The target was an autophagy-related protein.

Target sequence: MKPASVGYPCVACFLKKRSAEAARIREKYPDRILVIVEKGEKSDIPTIDKKKYLVPADLTVGQFVYVIHKRIKLSAEKAIFIFVDNVLPPTGALMSAVYEEKKDDDGFLYVTYSGENTCGSP

Starting nanobody binder (both chains numbered sequentially): EVQLVESGGGVVQPGGSLRLSCVASRILPDDVIMAWYRQTPGNQRDWLATIVGEGLTTYADSVKGRFTVSRDNAKNTVYLQMNSLRPEDTALYYCRDDTDNYWGQGTLVTVSS

Structure prediction before any mutation:
């Protein structure tokens, strides 16, 4: 189960709106990938203030983890883990490669962060 | 909002070196993704290098091993060290805040034999 799927009122309506948004953004920013970041529901770490990211195609997973860590203002000694489809992607992988392999049908890549090395799902 | 000012461009012979600077108008937070791009006439801007945090860097294949991006947070400055320059490196070089999509004005580098 994807973190963002909980409480959807209409799956077809949600996908149509997100697909149109993704197409518009991809036309305006063709060198970016579209990422939605959610906190794992069982994690006690801070909630991120921005959920939608235009990620440079050249950014690695490790660089993106660093950005999320700093954005939530977590102390340096506390780790976070990022999950795609409940799997930890390799830190050296390009976000663009992960995006092409794992993006949702709506054009966005859904990423969960957690303070635990296992993905929390409701 | 941030303003970015590039400098350090100029004319250099092939095989030479230049160091470009990008000074930000205020402190760049550690989570800000900073990058260098270049543009030749009639073409789109090409990505060259990205830096985030304490030196998490990535480079385009065309410049890997020759260019080095670094940042000095105390001076709000990002650098691009360019070595072993070639005529095809001639371009207008831009600094970009990739997080918030702010561009500098560009600095011209000419590599001429």
């Amino acid at each position: 189960m994807k973190p963002a799927s909980v409480g959807y009122p209409c799956v077809a309506c949600f996908l149509k709106k997100r697909s149109a948004e993704a197409a518009r953004i991809r036309e305006k920013y063709p060198d970016r990938i579209l990422v939605i970041v959610e906190k794992g529901e069982k994690s006690d770490i801070p909630t991120i203030d921005k959920k939608k990211y235009l990620v440079p195609a050249d950014l690695t997973v490790g660089q993106f983890v660093y950005v999320i860590h700093k954005r939530i203002k977590l102390s340096a000694e506390k780790a976070i883990f990022i999950f795609v489809d409940n799997v930890l992607p390799p830190t050296g992988a390009l976000m663009s490669a992960v995006y092409e392999e794992k993006k949702d049908d709506d054009g966005f890549l859904y990423v969960t962060y957690s303070g635990e090395n296992t993905c929390g799902s409701p | 909002e941030v303003q970015l000012v590039e400098s350090g461009g100029g004319v250099v012979q092939p095989g030479g070196s230049l160091r470009l600077s990008c000074v930000a108008s205020r402190i760049l937070p550690d989570d800000v993704i900073m990058a260098w791009y270049r543009q030749t006439p009639g073409n789109q801007r090409d990505w060259l290098a990205t830096i985030v945090g304490e030196g998490l860097t990535t480079y385009a294949d065309s410049v890997k091993g020759r260019f080095t991006v670094s940042r000095d947070n105390a001076k709000n400055t990002v650098y691009l060290q360019m070595n072993s320059l070639r005529p095809e490196d001639t371009a207008l070089y831009y600094c970009r805040d990739d997080t918030d999509n702010y561009w500098g004005q560009g600095t011209l580098v000419t590599v001429s034999s």

All structures and binding effects below were computed, and would need confirming by experiment.

In the first trial, with D30W+G53M in CDR1 and CDR2, the binder was predicted to hold the target more loosely. Neither this variant nor the starting design settled into a reliable pose, so the effect of the bulkier, hydrophobic side chains could not be traced to contacts.

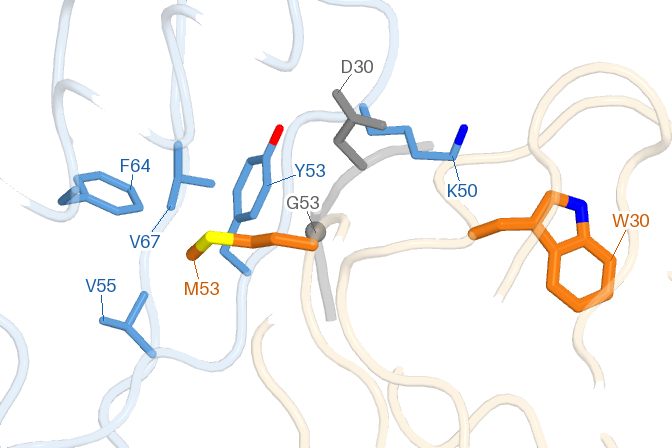
D30W+G53M near target K50, Y53, V55, F64 and V67, with old side chains in gray, new ones in orange and target residues in blue. The close-ups each come from a single predicted structure, whose polar contacts are dashed; a bond that most other predictions lack is treated as absent in the text.

The R96G+D98F variant was dropped, with worse predicted binding. It replaced charged CDR3 residues with a flexible glycine and an aromatic ring, but the binder's placement remained too uncertain to explain the result.

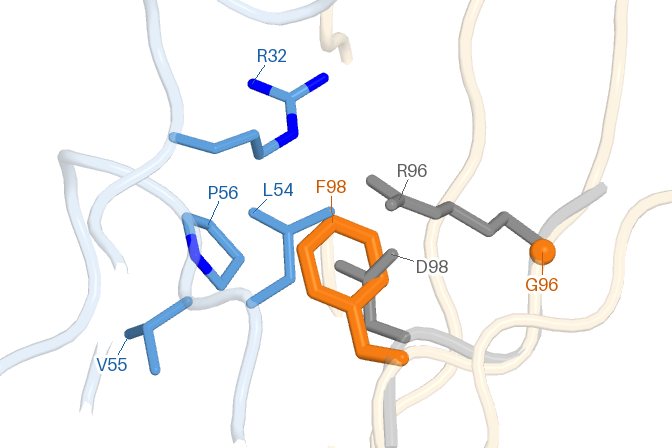
R96G+D98F near target R32, L54, V55 and P56.

Grafting N101T onto the starting design loosened its modelled grip. This exchange of small polar residues in CDR3 again gave no dependable pose to interpret.

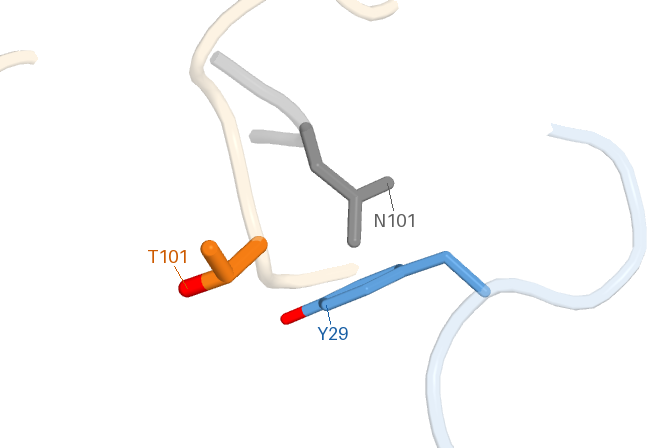
N101T near target Y29.

With G53A+N101R in place, the binder was expected to bind more weakly. Adding a methyl group in CDR2 and a positive charge in CDR3 left the interface unresolved, and the starting design was retained.

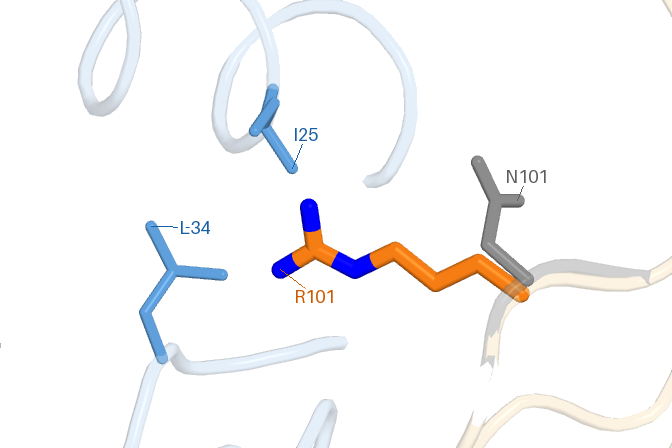
N101R near target I25 and L34.

The T58N variant was kept, with better predicted binding. The binder now adopted a defined pose, in which N58 of CDR2 hydrogen-bonded to the backbone of target D58 and rested against target T60. The asparagine amide probably reached a backbone partner that the shorter threonine could not.

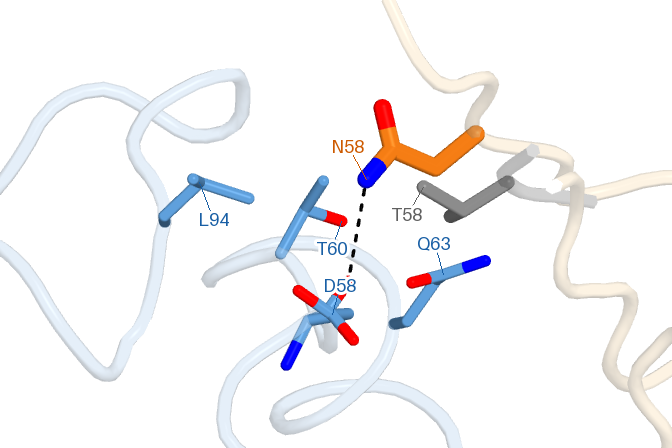
T58N with target D58, T60, Q63 and L94.

Adding L56I to the best design so far greatly loosened its computed grip. In CDR2, L56 had packed against target Q63 and Y66 and formed a backbone hydrogen bond to Q63. With isoleucine the pose became uncertain, and the contacts did not reveal why so conservative a mutation cost so much.

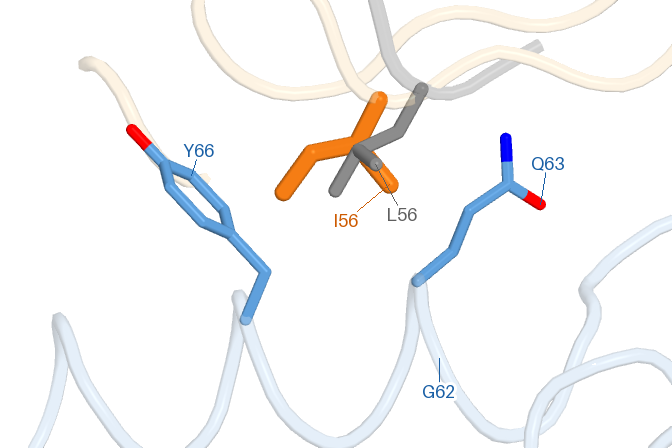
L56I with target G62, Q63 and Y66.

Once T57A+D98E was introduced, the binder was predicted to bind more tightly, and both mutations were carried forward. Binder position 57 only grazed target Q63 before and after. In CDR3, E98 preserved the aspartate's backbone hydrogen bond to target R32 and its packing on target P56. The longer side chain added a salt bridge to R32, although it also lay near the like charge of target D58. Binder T50 gained a backbone hydrogen bond to Q63. The salt bridge may have helped, but neither mutation was tested alone.

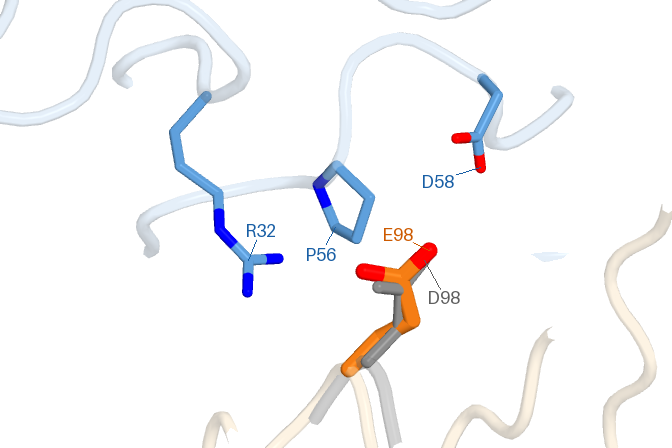
D98E with target R32, P56 and D58.

The G55R+L56I+N101W variant was dropped, with far worse predicted binding. Binder position 55 made no lasting contact as either residue, and I56 still packed against target Q63 and Y66 but lacked the backbone hydrogen bond. Whereas N101 had only brushed target R32, W101 lay against target Y29 and L54. The salt bridge from binder R96 to target D31 disappeared, and the lost polar contacts may have outweighed the new packing.

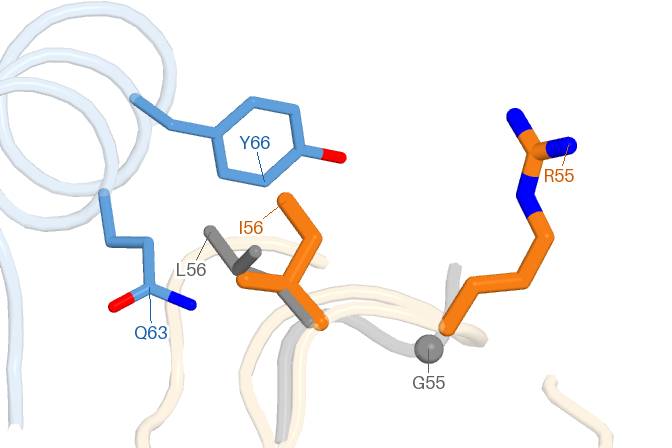
G55R+L56I near target Q63 and Y66.

Grafting L56I+N101W onto the best design so far also sharply weakened its modelled hold. This time I56 reproduced the leucine's contacts, and W101 packed against target Y29, R32 and L54. Binder R96 again lost its salt bridge to target D31, suggesting that CDR3 accommodated the large ring poorly in this sequence.

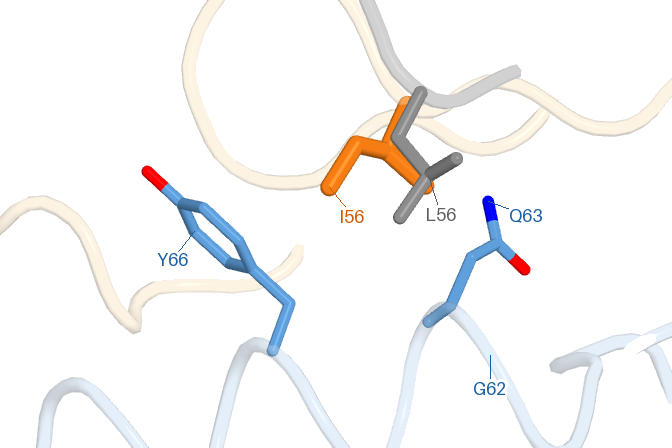
L56I with target G62, Q63 and Y66.

With I33Q+N101Q in place, the binder was expected to bind far more loosely. No reliable pose remained. I33 of CDR1 had sat on a hydrophobic patch formed by target P56, L59 and V67, while N101 had made little contact. A polar amide on that patch was the likelier cause, though it was not isolated.

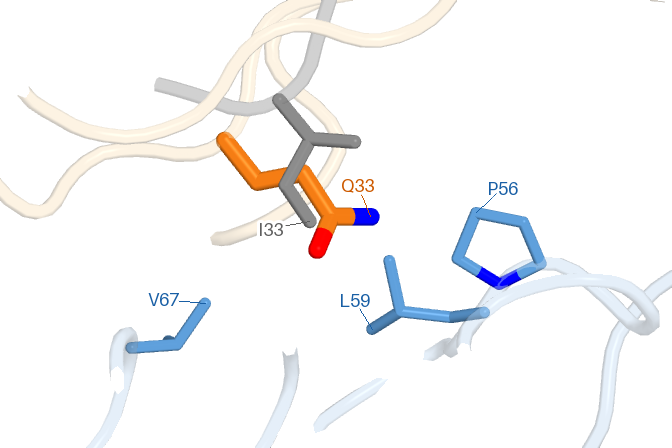
I33Q with target P56, L59 and V67.

The D30N+I51K variant was discarded, with much worse computed binding. Binder N30 still touched target K70 but, being neutral, could not keep the aspartate's salt bridge. In CDR2, K51 lost the isoleucine's marginal contact with target Q63, and binder L56 no longer packed against target Q63 or Y66. Either the missing charge pair or a disturbed CDR2 could have been responsible.

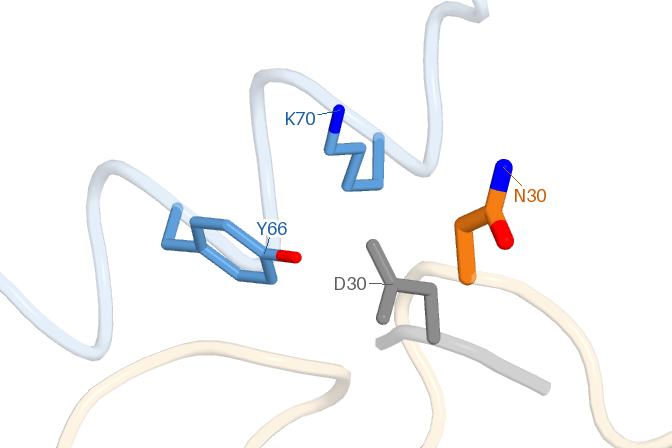
D30N with target Y66 and K70.

Grafting L56I+E98S+N101W onto the best design so far greatly improved its predicted grip, and all three mutations were carried forward. I56 matched the leucine's contacts. S98 stayed against target P56, giving up the salt bridge and backbone hydrogen bond to target R32 but also removing the negative charge near target D58. W101 covered target R32, L54 and P56, binder R96 kept its salt bridge, and binder framework residue Y37 gained a hydrogen bond to D58. Only E98S separated this variant from L56I+N101W, so serine made the difference in this background, perhaps by relieving repulsion and leaving room for the tryptophan.

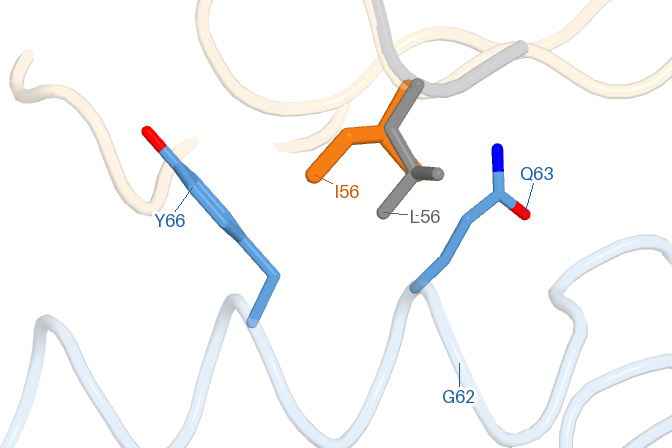
L56I with target G62, Q63 and Y66.

Once D31E+I56L+S98V was introduced, the binder was predicted to bind much more weakly. Binder D31 in CDR1 had packed against target V67 and K70, I56 against Q63 and Y66, and S98 against P56. The variant could not be placed reliably. Since leucine had been tolerated earlier, the larger side chains at 31 and 98 were plausible causes, but the contacts could not settle this.

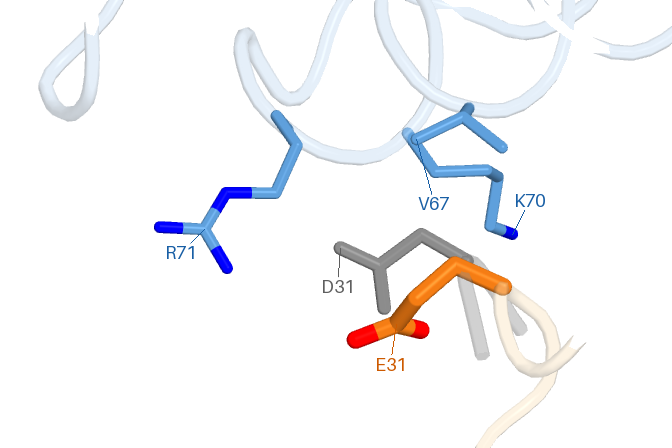
D31E with target V67, K70 and R71.

The N58L+W101D variant was dropped, with far worse modelled binding. Its pose was also uncertain. Leucine could not supply the side-chain hydrogen bond from binder N58 to the backbone of target D58, and aspartate lacked the broad ring that had covered target R32, L54 and P56. Both changes may have contributed.

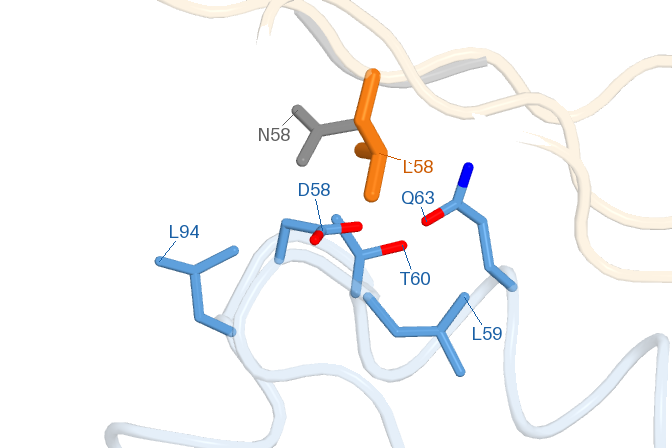
N58L, laid onto the earlier pose, with target D58, L59, T60, Q63 and L94.

Adding D30E+R96K to the best design so far loosened its computed grip. Both mutations conserved charge, and binder E30 retained the packing and salt bridge with target K70. In CDR3, however, K96 made no stable contact where arginine had paired with target D31. That loss was the likelier explanation, as lysine lacks the reach and flat, hydrogen-bonding end of arginine.

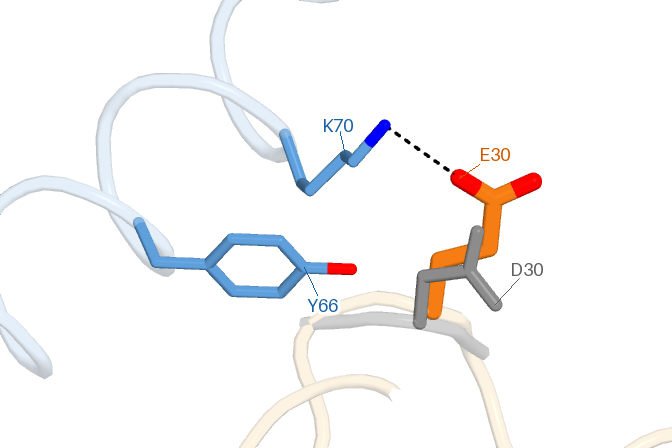
D30E with target Y66 and K70.

With N58T+W101D in place, the binder was expected to bind far more loosely. Binder T58 packed against target T60 and Q63 but lost the hydrogen bond to the backbone of target D58. Binder D101 formed a salt bridge to target R32, and binder S98 gained a backbone hydrogen bond to it. These additions apparently did not make up for losing the asparagine's bond and the tryptophan's packing.

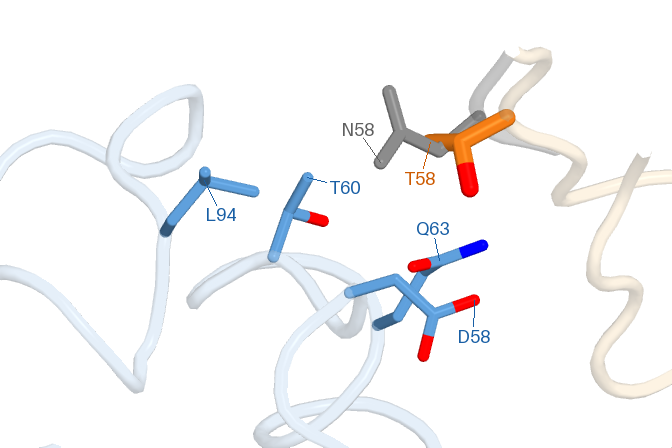
N58T with target D58, T60, Q63 and L94.

The G55R variant brought no clear gain or loss in predicted binding and was not adopted. Neither residue at this CDR2 position engaged the target steadily, consistent with a site outside the interface. Elsewhere, binder D30 exchanged its packing on target K70 for packing and a hydrogen bond with target Y66, and binder I56 stopped packing against target Q63.

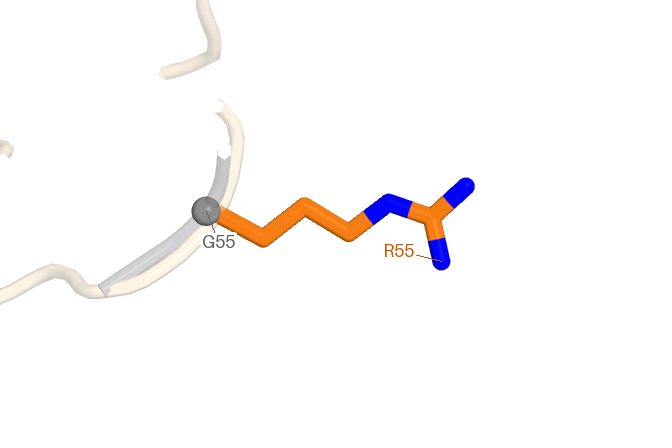
G55R, with no target residue close enough to be drawn.

The best design overall differed from the start by L56I+T57A+T58N+D98S+N101W. It had a confidently modelled interface and was predicted to bind far better than the starting nanobody.

Final sequence: EVQLVESGGGVVQPGGSLRLSCVASRILPDDVIMAWYRQTPGNQRDWLATIVGEGIANYADSVKGRFTVSRDNAKNTVYLQMNSLRPEDTALYYCRDSTDWYWGQGTLVTVSS

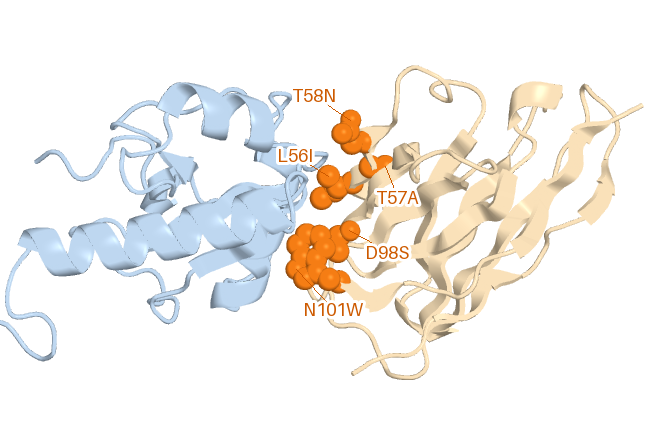
The final complex, with the target in pale blue, the binder in pale orange and side chains that differ from the start as orange spheres.

For this target, the predictions favored hydrophobic packing bordered by well-placed polar contacts. Binder I33 covered target P56, L59 and V67, binder V52 and I56 met Q63 and Y66, and binder D31 lay against V67 and K70. A large aromatic at binder position 101 suited target R32, L54 and P56 when accompanied by a small, neutral serine at 98. Target D58 called for hydrogen-bond donors: asparagine at binder position 58 for its backbone, together with binder Y37, W47 and T50. The preferred charges were an acid at binder position 30, facing target K70, and arginine at 96, facing target D31.

The predictions argued against a polar residue at binder position 33, a neutral one at 30, lysine at 96, replacing N58 or W101, and combining W101 with glutamate at 98. Most of these changes were tested alongside others, so their individual costs remained inferences. Isoleucine at 56 was unfavorable when introduced alone and was accepted only together with S98 and W101.